Side-chain replacements in a minibinder against a Wzt C-terminal domain-containing protein

The target was a Wzt C-terminal domain-containing protein from a Rubrobacteraceae bacterium, possibly a single domain of it. Its site was a β-sheet face with adjoining loops, where isoleucines and tyrosines lay among charged residues.

Target sequence: MAGNEGMRSFYAGDTIRIALEFESEAEVGRGIAIFYHENDPYWSLTFIGDAEPIAGEARYRMQLSAYITDNLPAGEYQFSYMRGERYGSQHDGLELAFDRVPDIRVVVTGEGSGVATKPTVAPRVLGWDWE

Starting 85-residue minibinder: MLVRGVDILDMFIQLVGRYANVWVTFLDEEGDRHMVKLVWEIEDDGERPTVRLRGVEVLEANSPKVLESVEKIRDYVEEEVEEEL

Predicted structure:
Amino acid sequence: MAGNEGMRSFYAGDTIRIALEFESEAEVGRGIAIFYHENDPYWSLTFIGDAEPIAGEARYRMQLSAYITDNLPAGEYQFSYMRGERYGSQHDGLELAFDRVPDIRVVVTGEGSGVATKPTVAPRVLGWDWE
Amino acid sequence: MLVRGVDILDMFIQLVGRYANVWVTFLDEEGDRHMVKLVWEIEDDGERPTVRLRGVEVLEANSPKVLESVEKIRDYVEEEVEEEL
């Protein structure tokens, strides 16, 4: 049974900070993590921050942050995707998707002005194949 | 990638539900770095899906030219999103 250590509550005007360590053979200079609202993926939180190498190792420390605006609707924002960018050249363009998904959930409380539930058309399968 | 004087440094797309969410990091014409999120709604009219820009979120801005620069790259980003559909 998992505990709730990876779930925290926040309000509009808060800055959410997540510190993490990771290892990477490729150089990582910046991290980006994306969380989507549980009911409406129109709304998301984007965390960004710089990665610092730990001396003498292929390990990094990174503090990601996201600011909660007053239009962000209340609800649970669920981790979707995290990537790193190569550090040291503006035009290298190397992006690295993390292969390990943190079990982190963010609860925004209060009443943001945004609408998280929209009238929907039923989802349509556009295609599939065996992989 | 240089698009109308704006240098796109990084761009990635996530398809979630009826949306294509795009994160773009770029340099404006003055060399100032910005990051935006563009939310595109996928419209399916029965033949070929198209997209409509529904939202722009400024994640990082280092000059007042961020939105002007987004307008310069908008068509390029739209084409890239449609290629992912």

The binder met the site through its second to fifth strands. All complexes were computer models, and the outcomes were predicted from them rather than measured. Each design was made from, and compared with, the best one so far, termed the reference.

The first design, Asn21→Leu + Arg33→Glu, reduced predicted binding. Asn21, on strand 3, had hydrogen-bonded to target Tyr36. Leucine only rested against the ring, and binder Gln14 also lost its bond to that tyrosine. On strand 4, Glu33 turned a like-charge pairing with target Arg30 into a salt bridge. The lost hydrogen bonds may have outweighed this, although the replacements were not tested separately.

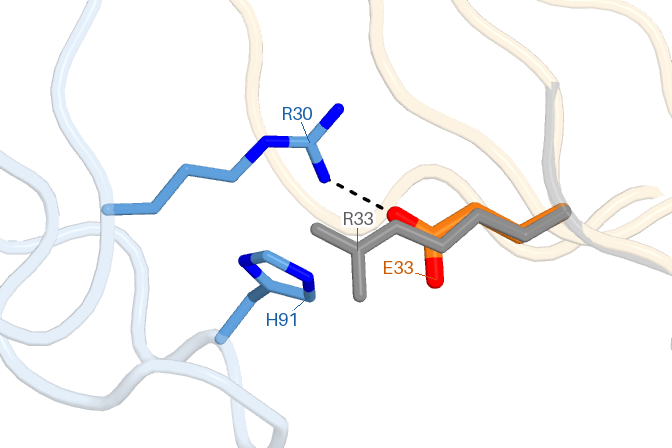
Arg33→Glu near target Arg30 and His91, with the old side chain overlaid in gray, the new one in orange and target residues in blue. Throughout, dashed lines are the polar contacts of just the one model drawn; the text counts only contacts that most of the models share.

For binding to the target, Leu9→Met + Asp10→Asn was predicted to be neutral, and the reference stood. On strand 2, Met9 only grazed target Gln90 and His91, where leucine had packed. Asn10 gave up a salt bridge to target Arg83 but removed a negative charge near target Glu85 and Glu95, effects that may have cancelled.

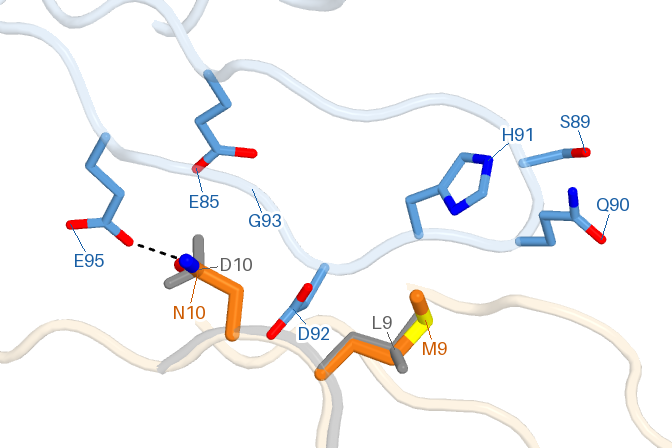
Leu9→Met + Asp10→Asn near target Glu85, Gln90, His91 and Glu95.

Asp10→Lys made the protein a poorer binder in the model. Lysine paired with target Glu95 instead of Arg83, the binder shifted, and its Phe12 lost contact with target Ile32. Since asparagine had been tolerated, a long, positive side chain near target Arg83 was a likelier cause than loss of the original bridge alone.

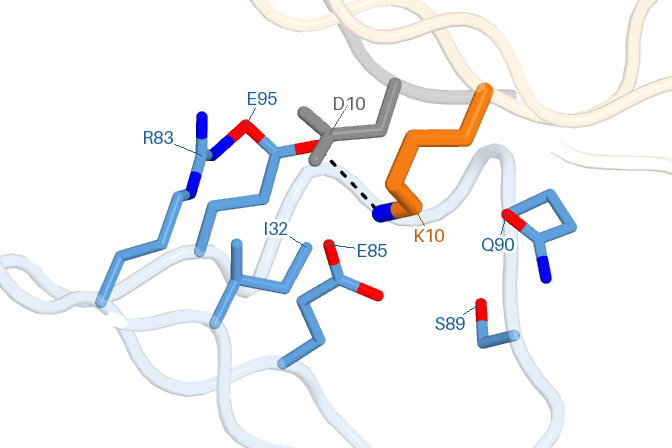
Asp10→Lys among target Ile32, Arg83, Glu85 and Glu95.

Asp10→Asn + Arg54→Trp was a large loss for predicted binding. Arg54, on strand 5, had made a backbone hydrogen bond to target Tyr42, but the variant could not be placed reliably, leaving its contacts unknown. The earlier tolerance of Asn10 cast suspicion on the bulky tryptophan without isolating it.

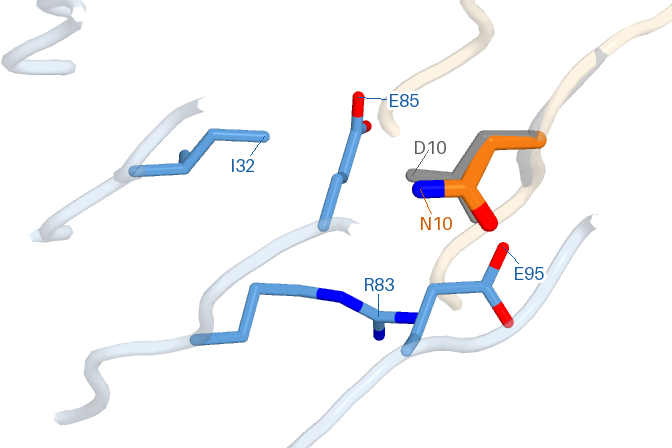
Asp10→Asn, superimposed on the reference pose, near target Arg83, Glu85 and Glu95.

Following Phe12→Arg, the target was expected to be bound far worse than by the reference. Phe12, on strand 2, had nestled against target Ile32, Ile34, Tyr81 and Arg83, and with arginine no dependable complex emerged. A positive charge presumably suited neither this largely nonpolar patch nor the arginine bordering it.

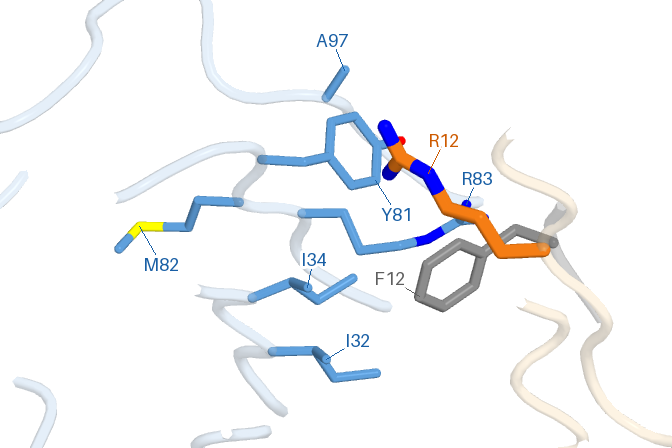
Phe12→Arg, superimposed on the reference pose, beside target Ile32, Ile34, Tyr81 and Arg83.

With Asp7→Glu + Phe12→Trp, computed affinity decreased. Asp7, also on strand 2, had made no lasting contact, and the variant's position on the target was uncertain. Tryptophan preserved aromatic character, but its larger ring may have fitted poorly in the space phenylalanine had filled.

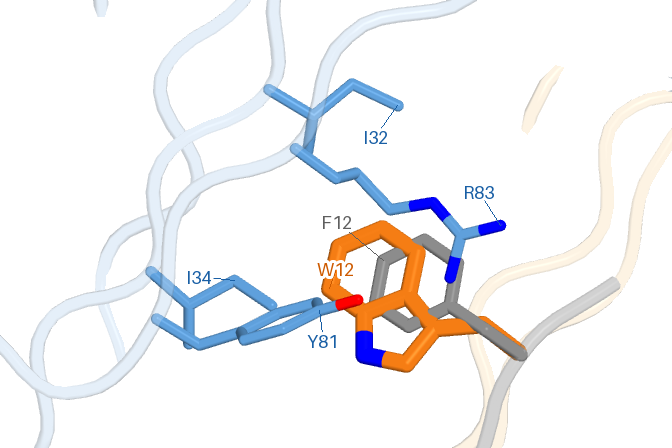
Phe12→Trp, superimposed on the reference pose, beside target Ile32, Ile34, Tyr81 and Arg83.

The Val16→Arg variant improved predicted binding and became the reference. Valine, on strand 2, had lain against target Tyr36 and Pro41. Arginine kept both contacts and added a hydrogen bond to target Ser80, suggesting that its aliphatic stem could stand in for valine while its charged tip reached further.

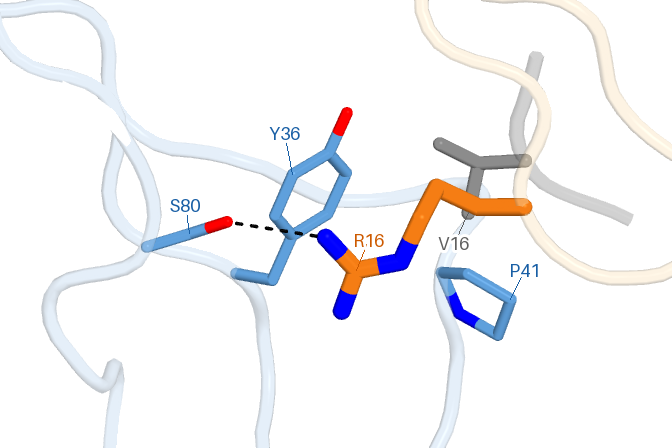
Val16→Arg with target Tyr36, Pro41 and Ser80.

For modelled binding, Phe12→His + Val39→Ile was severely detrimental. Val39, on strand 4, had touched target Tyr42, and no trustworthy arrangement was found for the variant. The smaller, more polar histidine probably covered the target isoleucines poorly, though the extra bulk of Ile39 could also have contributed.

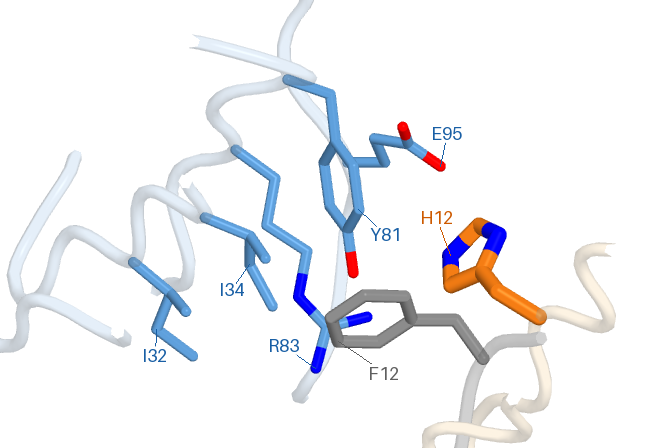
Phe12→His beside target Ile32, Ile34, Tyr81 and Arg83.

Relative to the reference, Phe12→Tyr + Glu71→Gln gave a much poorer predicted binder. Glu71 lay in the helix without a stable target contact, and the new complex was too uncertain to interpret. If tyrosine was responsible, even one added hydroxyl was unwelcome against the nonpolar patch, perhaps because burying it was costly.

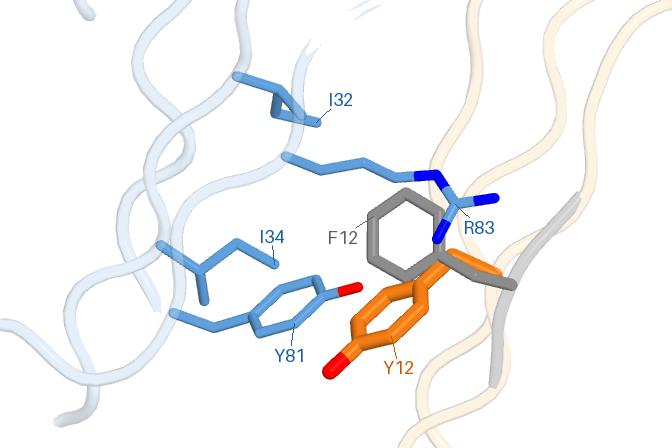
Phe12→Tyr, superimposed on the reference pose, beside target Ile32, Ile34, Tyr81 and Arg83.

Arg16→Val + Arg74→Val was a loss for computed binding. The restored Val16 still met target Tyr36 and Pro41 but could not bond to Ser80, while helix position 74 engaged the target in neither form. This mirrored the gain from Arg16 alone, although an effect of Val74 was not excluded.

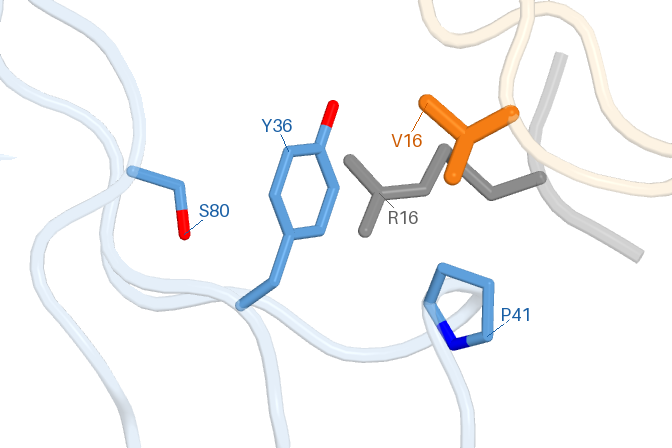
Arg16→Val with target Tyr36, Pro41 and Ser80.

Following Met1→Asn + Val56→Gln, the target was predicted to be bound better, and both replacements joined Arg16 in the reference. Neither original residue had held a steady contact. Gln56, on strand 5, now leaned on target Pro119, and Asn1 brushed target His91. Binder Lys37 gained a hydrogen bond to the backbone of target Ser44, while binder Asn21 and Arg54 lost theirs to target Tyr36 and Tyr42. This mixed exchange did not single out either replacement.

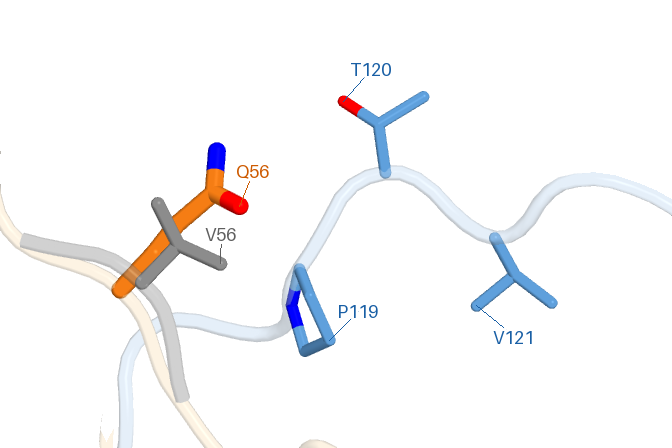
Val56→Gln near target Pro119, Thr120 and Val121.

With Arg16→Gln + Glu78→Asn, predicted affinity fell. Arg16 by now contacted only target Tyr36, whereas glutamine reached Pro41 as well, and helix position 78 stayed out of the interface. The binder shifted, its Asn21 gaining hydrogen bonds while its Tyr19 left target Pro41 and its Lys37 traded the backbone of target Ser44 for that of Tyr42. These contacts did not clearly explain the decline, but arginine's charge or length may have mattered.

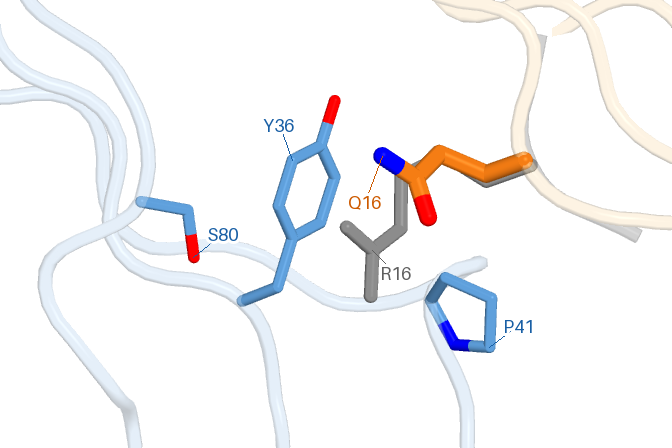
Arg16→Gln with target Tyr36, Pro41 and Ser80.

The Arg16→Asp + Glu78→Ala variant sharply reduced modelled binding. No credible placement remained from which to read contacts. Short, negative aspartate would be a poor substitute for arginine along target Tyr36, in keeping with the milder losses of the valine and glutamine variants, though Ala78 was not tested alone.

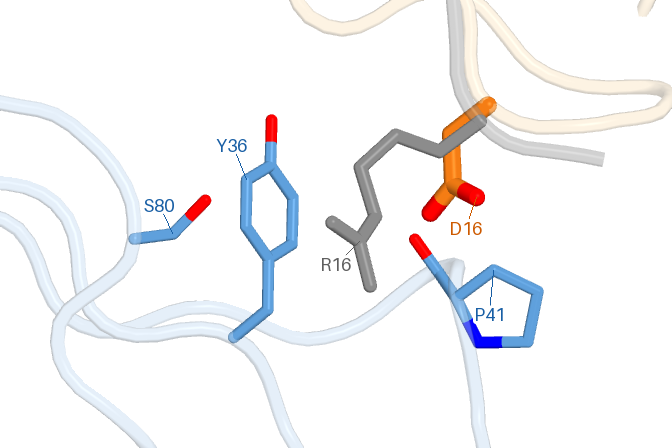
Arg16→Asp, superimposed on the reference pose, with target Tyr36, Pro41 and Ser80.

For binding to the target, Asn21→His + Pro64→Asp was predicted to be beneficial, and both were carried forward. In the reference, Asn21 had only skimmed target Tyr36, Pro41 and Tyr42. Histidine packed against both tyrosines and hydrogen-bonded to the Pro41 backbone. As the binder shifted, its Arg54 regained the backbone bond to target Tyr42, and its Lys37 lost the bond to the backbone of target Ser44. Loop position 64 formed no persistent contact, so a ring able both to pack and to hydrogen-bond was the more plausible, though unproven, explanation.

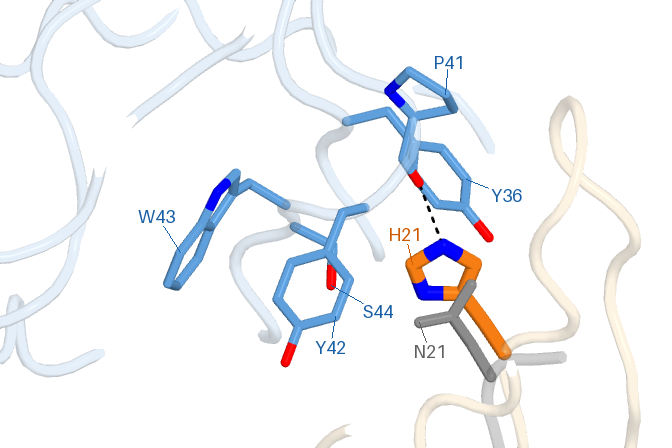
Asn21→His among target Tyr36, Pro41, Tyr42, Trp43 and Ser44.

Relative to the new reference, Glu30→Asp + Asp75→Glu gave an equivalent predicted binder and was not retained. Both replacements conserved charge, one in a loop and one in the helix, and neither position engaged the target before or after.

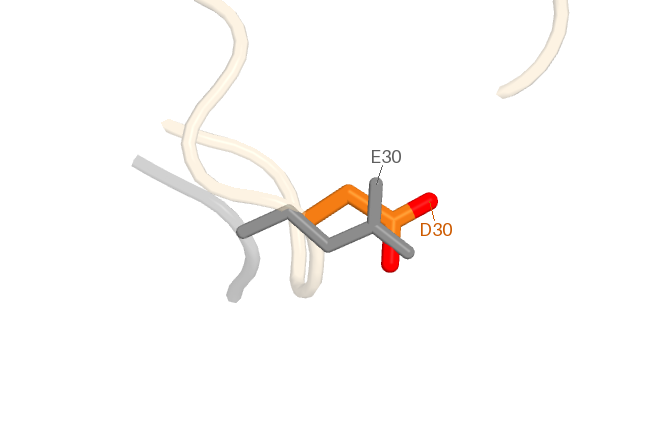
Glu30→Asp in the binder, with no target residue near enough to be drawn.

Met35→Thr + Lys37→Ser was binding-neutral in the model, leaving the reference unchanged. On strand 4, Met35 had spanned target Ile32 and Ile48, whereas threonine kept Ile48 and hydrogen-bonded to target Arg30. Ser37 lost the lysine's bond to target Ser44, and binder Trp23 gained packing against target Tyr36. The gains and losses may have balanced.

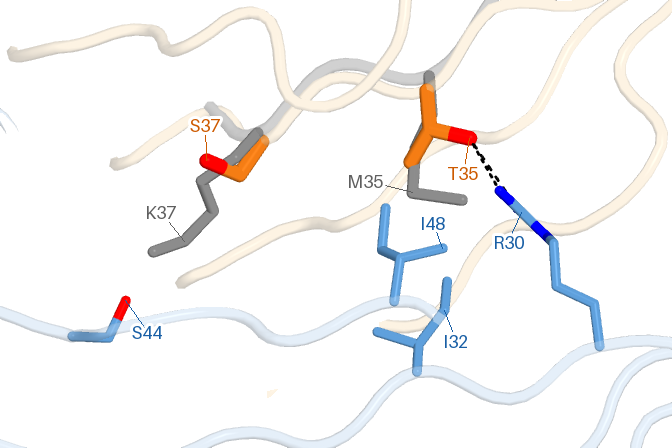
Met35→Thr + Lys37→Ser near target Arg30, Ile32, Ser44 and Ile48.

Following Val81→Ala, the target was expected to be bound about as well as by the reference, which was kept. Neither side chain at this helix position made a lasting target contact, so shortening it presumably left the interface undisturbed.

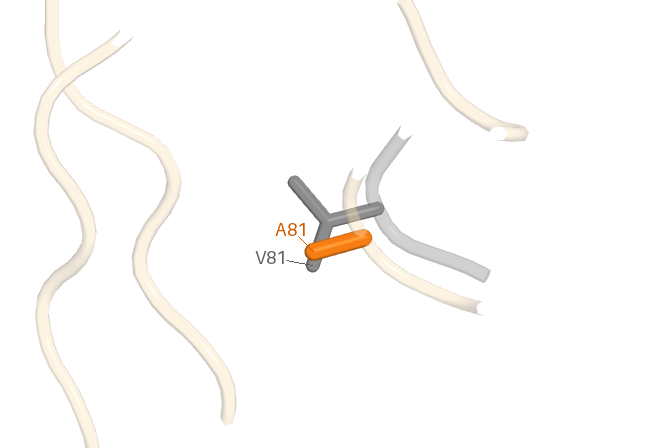
Val81→Ala in the binder, with no target residue near enough to be drawn.

With Arg16→Val + Gln56→Val, computed affinity decreased. Val16 touched target Pro41 as well as Tyr36, and binder Arg54 gained packing on target Tyr42. Gln56 had already lost its contact with target Pro119, and valine formed none. The contacts did not account for the loss, although it agreed with the earlier preference for Arg16.

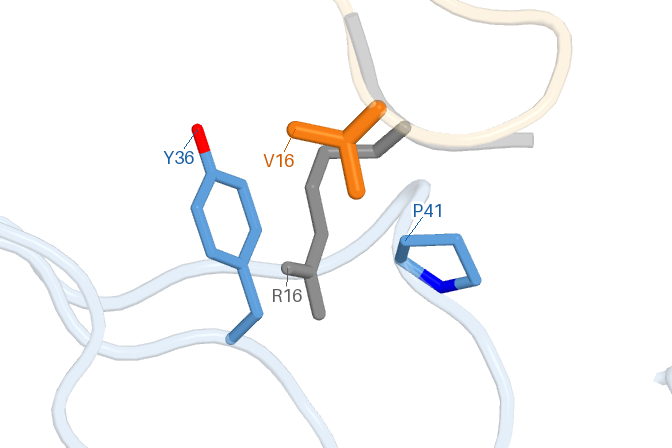
Arg16→Val with target Tyr36 and Pro41.

The best design overall thus carried Met1→Asn + Val16→Arg + Asn21→His + Val56→Gln + Pro64→Asp. Its predicted binding was far better than that of the starting design, and its interface was modelled with confidence.

Final sequence: NLVRGVDILDMFIQLRGRYAHVWVTFLDEEGDRHMVKLVWEIEDDGERPTVRLRGQEVLEANSDKVLESVEKIRDYVEEEVEEEL

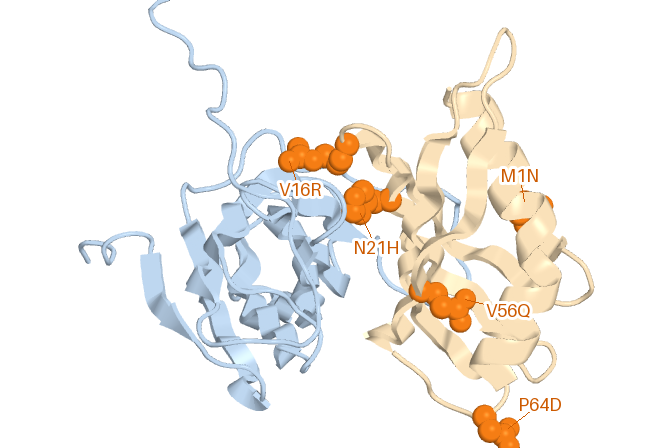
The final complex, with the target in pale blue, the binder in pale orange and side chains that differ from the start as orange spheres.

Taken together, the predictions favored a binder sheet with phenylalanine at position 12, against target Ile32, Ile34, Tyr81 and Arg83. They favored long, positive arginine at 16, beside target Tyr36, and, on the evidence of a paired replacement, histidine at 21, against target Tyr36, Pro41 and Tyr42. Binder Tyr19, Trp23, Met35, Val39 and Leu59 supplied the surrounding packing, with hydrogen bonds from Gln14, Trp23, Lys37 and Arg54. Binder Asp10, Arg33 and Glu60 formed salt bridges with target Arg83, Glu85 and Arg30, respectively. Several of these supporting positions were never varied, while 35 and 37 together accepted smaller polar residues.

The predictions disfavored every design that replaced Phe12, even with another aromatic ring, and every one that exchanged Arg16 for a shorter neutral or acidic residue. They also argued against lysine at position 10 and, less directly, against tryptophan at 54 and a purely nonpolar side chain such as leucine at 21.